# Nanobody variants against UPF0738 protein Aflv_2116

The target was UPF0738 protein Aflv_2116 from Anoxybacillus flavithermus.

Target sequence: MKCGKIKADIMDDGGTNMKIYVHTAEKKENGWYFLCEASLQGLQAKRHMLVDSDACAFAYILEAADAFVYVIMPKEVWGAIKEALRTNEPVFLVGNDATIELEGIHEEVAYLIENIAGNANYGEEMEQAVTAFFE

Starting nanobody, numbered sequentially: EVKLVESGGGLVQPGGSLRLSCAASGFTFSGNTMGWYRQTPGKQRDLVADIWPSGTINYGDSVKGRFTISRDNTKNTVYLQMNSLKPEDTAVYYCAASSLDINGPIYWGQGTQVTVSS

A model of the two together, with the target as the first chain:
């Protein structure tokens, strides 16, 4: 890494950020519930999303006391994301001990889908997957 | 090759104003988050303001209401309008750029000194 000055920075925090993987999406009466196998205690939704090009996934930012935690949303849940965009229903992350609404996800993921098309910065695999799935 | 070149720093009296500019090249400007950070000796860089490709803007608490970030995607330039400057705003101000990919790098400019003193 170039300098080791990365701390509590939205843009990049080096290699120390944790990742939480969403494995399942469930539709309920009041929205979509994305399930993971992690503790969510002390985490707060940050209203920002990124891409994880290596995982071919979208990443929602949660904030801990001194670091970011990325909620990785791989292709398995893209169908739910697409439907949530269409219906504008809320999306919740469900962990072992808490549930967090992923505020701002509709606007953020819609922008990412548009921004990825034709953009070499995201890698070929991610660009092709998003374009094929979301059109 | 990515380049970020800051300008507009200098010496100003308390209560004064400065406008920083950062000219960018070597990447797709409109698809990157652009930001301003500042650093005093012995401390970490602090977020002053950023502006995301979606249009979302964040400000550090100490500058909210006094500073305004903006971008001009046709000129590949991000700006920081700094009003009501205080001695506590004295720092080196850095322009930064990042794609929305967590695996991508952060690019930094060389920094420009802002000094607020009588």
């Amino acid at each position: 890494m170039k300098c080791g000055k990365i701390k509590a920075d939205i843009m990049d925090d080096g290699g120390t950020n944790m990742k939480i993987y969403v494995h399942t999406a469930e539709k309920k009466e009041n929205g979509w519930y994305f399930l993971c196998e992690a503790s969510l205690q002390g985490l707060q939704a940050k209203r920002h999303m990124l891409v994880d090009s290596d995982a071919c996934a979208f990443a929602y930012i949660l904030e801990a006391a001194d670091a970011f935690v990325y909620v990785i949303m791989p292709k398995e849940v893209w169908g739910a994301i697409k439907e949530a965009l269409r219906t504008n229903e809320p999306v919740f992350l469900v962990g072992n001990d808490a549930t967090i609404e992923l505020e701002g996800i509709h606007e953020e993921v819609a922008y990412l889908i548009e921004n990825i098309a034709g953009n070499a910065n995201y890698g070929e695999e991610m660009e092709q997957a998003v374009t094929a799935f979301f059109e | 090759e990515v380049k970020l070149v800051e300008s507009g720093g200098g010496l100003v009296q308390p209560g004064g104003s400065l406008r920083l500019s950062c000219a960018a090249s070597g990447f797709t400007f409109s698809g990157n988050t652009m930001g301003w950070y500042r650093q005093t000796p012995g401390k970490q860089r602090d977020l002053v303001a950023d502006i995301w490709p979606s249009g979302t803007i964040n400000y550090g608490d100490s500058v909210k209401g006094r500073f305004t970030i903006s971008r001009d995607n046709t000129k590949n330039t991000v700006y920081l309008q700094m009003n009501s400057l205080k001695p506590e705003d004295t720092a080196v101000y850095y322009c930064a750029a990042s794609s929305l990919d967590i695996n991508g790098p952060i690019y930094w400019g060389q920094g420009t000194q802002v000094t607020v003193s009588s």

Nothing was measured; all structures and effects on binding were model predictions.

Step 1. Binder threonine 56, which lay against target His48 from CDR2, was changed to tyrosine. Introducing the swap slightly increased predicted affinity, and it was kept. Tyr56 touched the same histidine, perhaps covering it more fully with its ring.

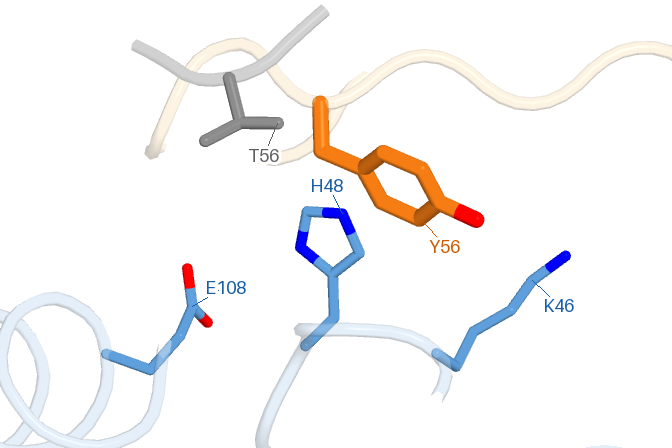
Threonine 56 (gray) to tyrosine (orange), with target Lys46, His48 and Glu108 (blue). Throughout, dashed lines are the polar contacts of just the one model drawn; some don't hold up in repeat predictions, and the text doesn't count them.

Step 2. Three binder swaps came together: tyrosine 56 to asparagine, serine 99 to glycine and asparagine 103 to tyrosine. On the target, Tyr56 had touched His48, Ser99 had grazed Asn121, and Asn103 had hydrogen-bonded to Asp52 and Ser53 while resting on Asp54. The prediction was that this greatly weakened binding, and it was dropped. The nanobody shifted, Asn56 had no stable partner, Gly99 brushed target Tyr122, and Tyr103 bonded to target Lys19 and Asp52. No single swap could be blamed.

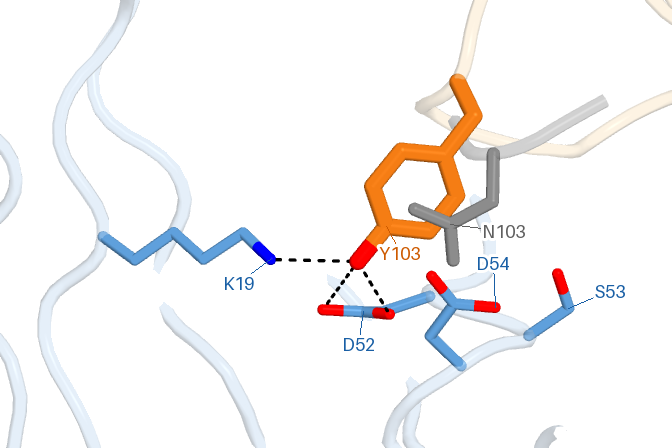
Asparagine 103 to tyrosine, with target Lys19, Asp52, Ser53 and Asp54.

Step 3. Binder leucine 100 in CDR3, nestled among target Leu50, Tyr111, Leu112 and Tyr122, was changed to glutamine. By the model's reckoning, the variant bound about as well as the best design so far, which stayed in place. In a shifted pose, Gln100 lost both tyrosines but retained a backbone hydrogen bond with target Val51, which may have mattered more than side-chain packing.

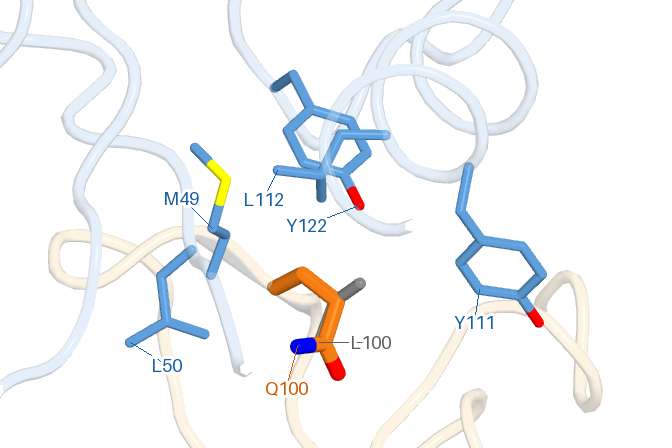
Leucine 100 to glutamine, with target Leu50, Tyr111, Leu112 and Tyr122.

Step 4. Binder serine 98, a CDR3 residue without a lasting target contact, was changed to lysine. The swap increased computed affinity and was carried forward. Lys98 and binder Ala96 now lay against target Met11, and framework Tyr37 against target Asp9. Lysine's long hydrocarbon stem probably suited the nonpolar methionine.

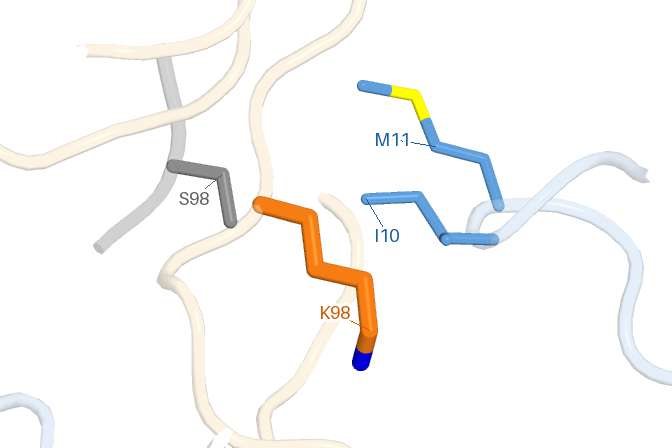
Serine 98 to lysine, with target Ile10 and Met11.

Step 5. Binder asparagine 58 in CDR2, which touched target Lys7, was changed to aspartate. This was predicted to weaken binding and was not kept. Asp58 formed no salt bridge and only skimmed target Phe68. The nanobody moved, and binder Thr33 lost target Ile10 and Met11, a plausible source of the decline.

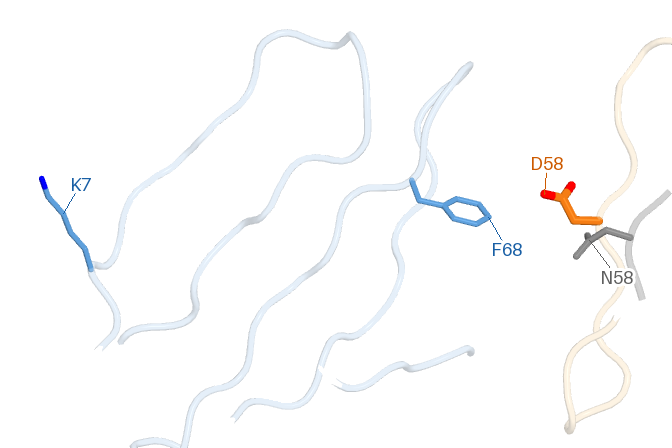
Asparagine 58 to aspartate, with target Lys7 and Phe68.

Step 6. Binder tyrosine 56 to asparagine was paired with asparagine 103 to tyrosine. The first old residue had contacted target His48, the second Asp52, Ser53 and Asp54. The model rated this a weaker binder than the best design so far, and it was set aside. Asn56 hydrogen-bonded to target His48 and the Arg47 backbone, and Tyr103 to target Lys19. These gains apparently did not offset the lost bonds to Asp52 and Ser53 and the lost packing of binder Thr33.

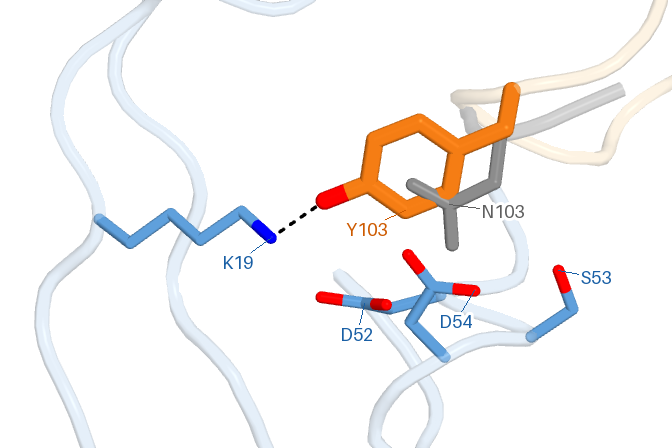
Asparagine 103 to tyrosine, with target Lys19, Asp52, Ser53 and Asp54.

Step 7. Binder asparagine 103, the CDR3 partner of target Asp52 and Ser53, was changed to lysine. Introducing it decreased predicted affinity, so asparagine stayed. Lys103 made a salt bridge with target Asp54, probably too little to repay two lost hydrogen bonds and, again, the packing of binder Thr33.

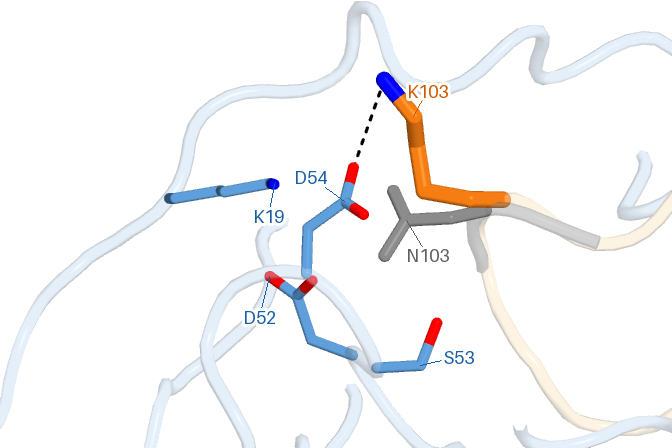
Asparagine 103 to lysine, with target Lys19, Asp52, Ser53 and Asp54.

Step 8. Binder leucine 100 to tryptophan came with isoleucine 102 to phenylalanine. Both old residues had pressed on target Leu50 and paired their backbones with target Val51. The forecast was far weaker binding, and the pair was rejected. The nanobody could not be placed reliably, leaving no contacts to interpret. One or both bulky rings may have crowded the backbone pairing.

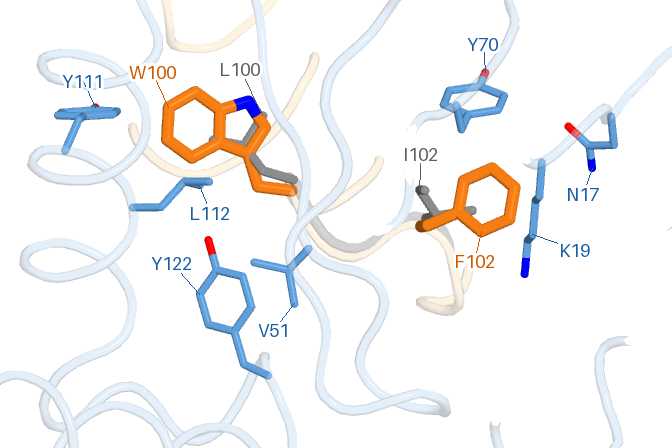
Leucine 100 to tryptophan and isoleucine 102 to phenylalanine, with target Val51, Tyr70, Tyr111 and Tyr122.

Step 9. Binder tryptophan 52 to methionine came with asparagine 103 to glutamine. Trp52 in CDR2 had covered target Ile10, His48, Leu50 and Ile61, while Asn103 had bonded to target Asp52 and Ser53. As modelled, the variant roughly matched the best design so far and did not replace it. Met52 kept all those partners except Ile10, and Gln103 still bonded to Asp52, so similar chemistry seemed to suffice.

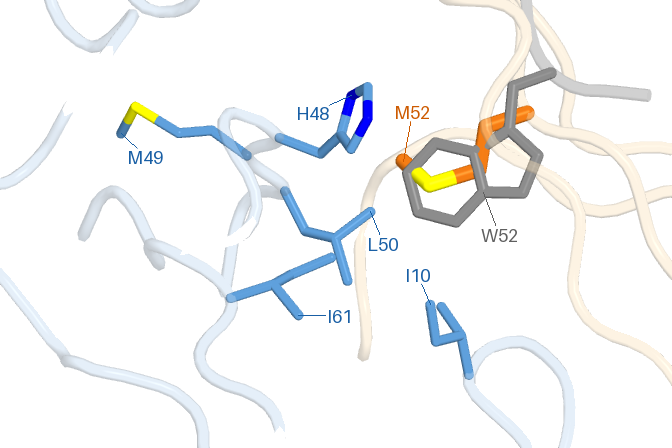
Tryptophan 52 to methionine, with target Ile10, His48, Leu50 and Ile61.

Step 10. Binder threonine 33 to isoleucine, in CDR1, came with tyrosine 56 to asparagine. Thr33 had touched target Ile10 and Met11, and Tyr56 target His48. Together they increased computed affinity, and both were kept. Ile33 met the same nonpolar pair, plausibly suiting it better without a hydroxyl. Asn56 stayed against His48 and hydrogen-bonded to target Glu108 and the Arg47 backbone. Neither contribution was isolated.

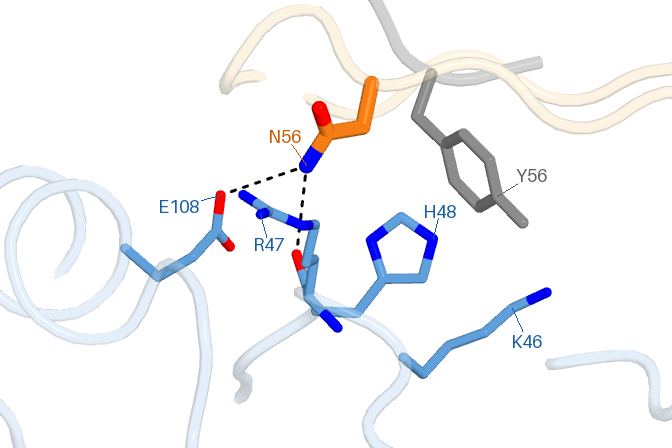
Tyrosine 56 to asparagine, with target Lys46, Arg47, His48 and Glu108.

Step 11. The binder swaps were serine 54 to threonine, asparagine 58 to aspartate and asparagine 103 to tyrosine. On the target, Ser54 had bonded to Glu108, Asn58 to His48, and Asn103 to Asp52 and Ser53. The trio was predicted to strengthen binding and was carried forward. Thr54 added packing against target Glu108 and Tyr111, Asp58 gained a salt bridge with target Lys46, and Tyr103 bonded to target Lys19 instead. Since aspartate had fared worse in step 5, its value probably depended on neighbours positioning it near the positive charge.

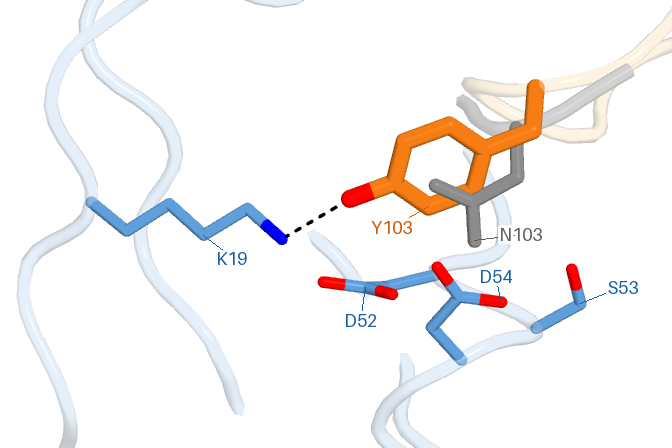
Asparagine 103 to tyrosine, with target Lys19, Asp52, Ser53 and Asp54.

Step 12. Binder leucine 100, still among target Leu50, Tyr111, Leu112 and Tyr122, was changed to serine. The model judged this about as good a binder as the best design so far, and leucine stayed. Ser100 kept only Tyr122 and the backbone bond to target Val51, again suggesting that the main chain mattered most here.

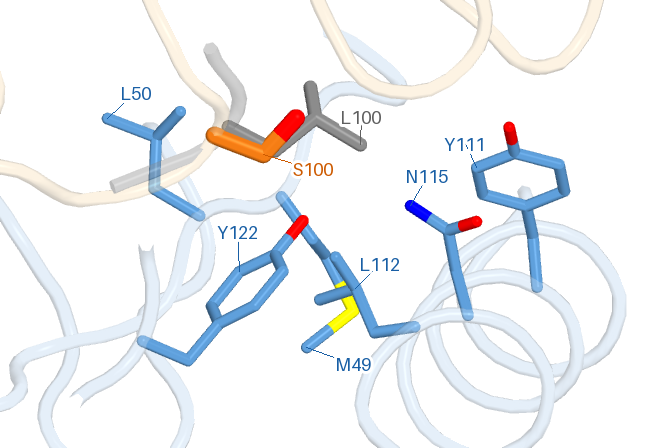
Leucine 100 to serine, with target Leu50, Tyr111, Leu112 and Tyr122.

Step 13. Binder serine 99 in CDR3, by then without a regular target partner, was changed to glycine. The swap left predicted affinity about unchanged and was not adopted. Gly99 had no partner either, which likely explained the tolerance, although contacts elsewhere changed.

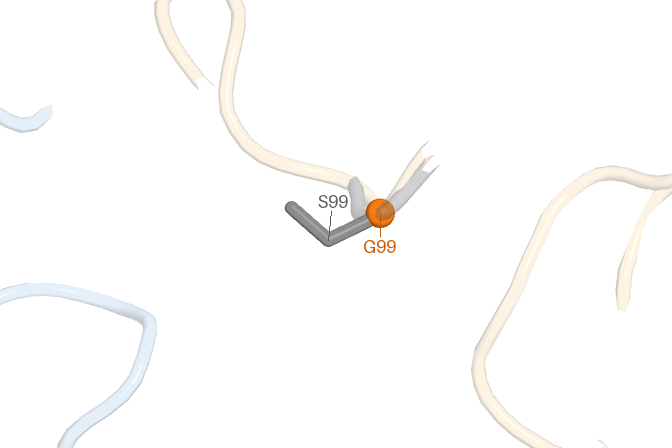
Serine 99 to glycine, with no target residue close enough to draw.

Step 14. Binder tryptophan 52, which covered target Ile10, Leu50 and Ile61 and hydrogen-bonded to target His48, was changed to serine. The expected effect was weaker binding, so tryptophan stayed. Ser52 scarcely reached His48 and was presumably too small and polar for this hydrophobic patch.

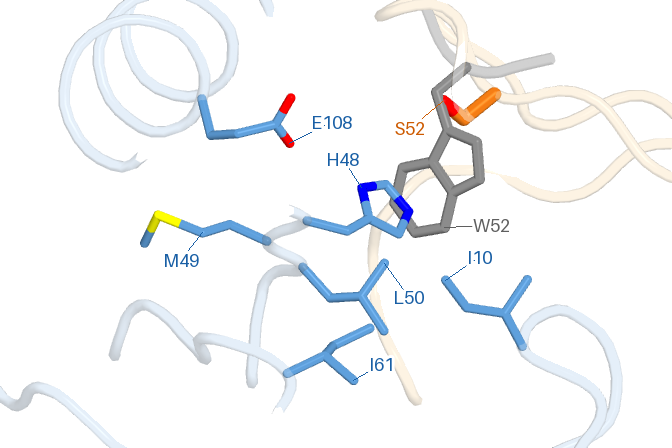
Tryptophan 52 to serine, with target Ile10, His48, Leu50 and Ile61.

Step 15. Binder glycine 104 in CDR3, which had no persistent target contact, was changed to serine. By the model's estimate, the variant bound slightly more weakly than the best design so far, and it was dropped. Ser104 brushed target Ile6, Lys7 and Ala8, while binder Ile33 lost target Met11 and binder Tyr37 lost target Asp9. The added side chain may have nudged this target segment.

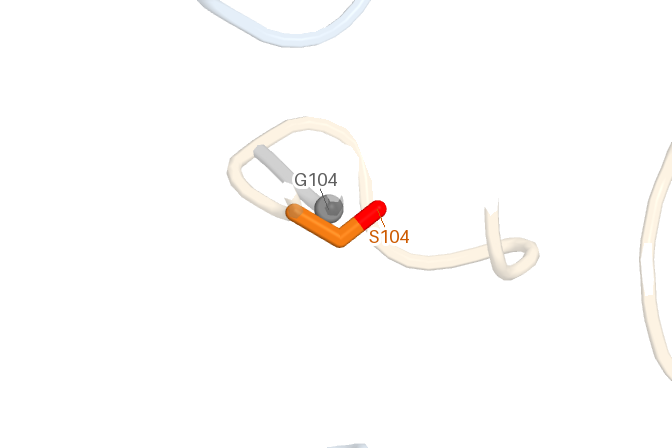
Glycine 104 to serine, with no target residue drawn.

The best design overall came from step 11 and was predicted to bind far better than the start. It carried Ile33, Thr54, Asn56, Asp58, Lys98 and Tyr103.

Final sequence: EVKLVESGGGLVQPGGSLRLSCAASGFTFSGNIMGWYRQTPGKQRDLVADIWPTGNIDYGDSVKGRFTISRDNTKNTVYLQMNSLKPEDTAVYYCAAKSLDIYGPIYWGQGTQVTVSS

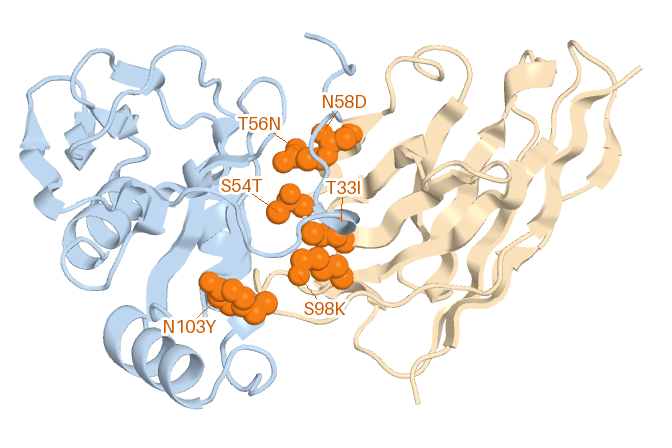
The final complex, with the target pale blue, the binder pale orange and side chains differing from the start as orange spheres.

The predictions favored a CDR3 whose backbone paired with target Val51 through binder positions 100 and 102. Position 100 accepted leucine, glutamine or serine, but large aromatics at both positions together were strongly disfavored. Binder position 52 called for a sizeable hydrophobic side chain over target Leu50 and Ile61. Target Ile10 and Met11 seemed to prefer nonpolar surfaces, supplied by binder Ile33 and the stem of Lys98, and several variants predicted to be weaker lost packing there.

Around target Lys46, Arg47, His48 and Glu108, the model favored polar binder residues Thr54, Asn56 and Asp58. These and binder Tyr103 succeeded only in particular combinations. The single swaps to avoid were serine at 52, lysine at 103, aspartate at 58 without the accompanying changes and, more mildly, serine at 104.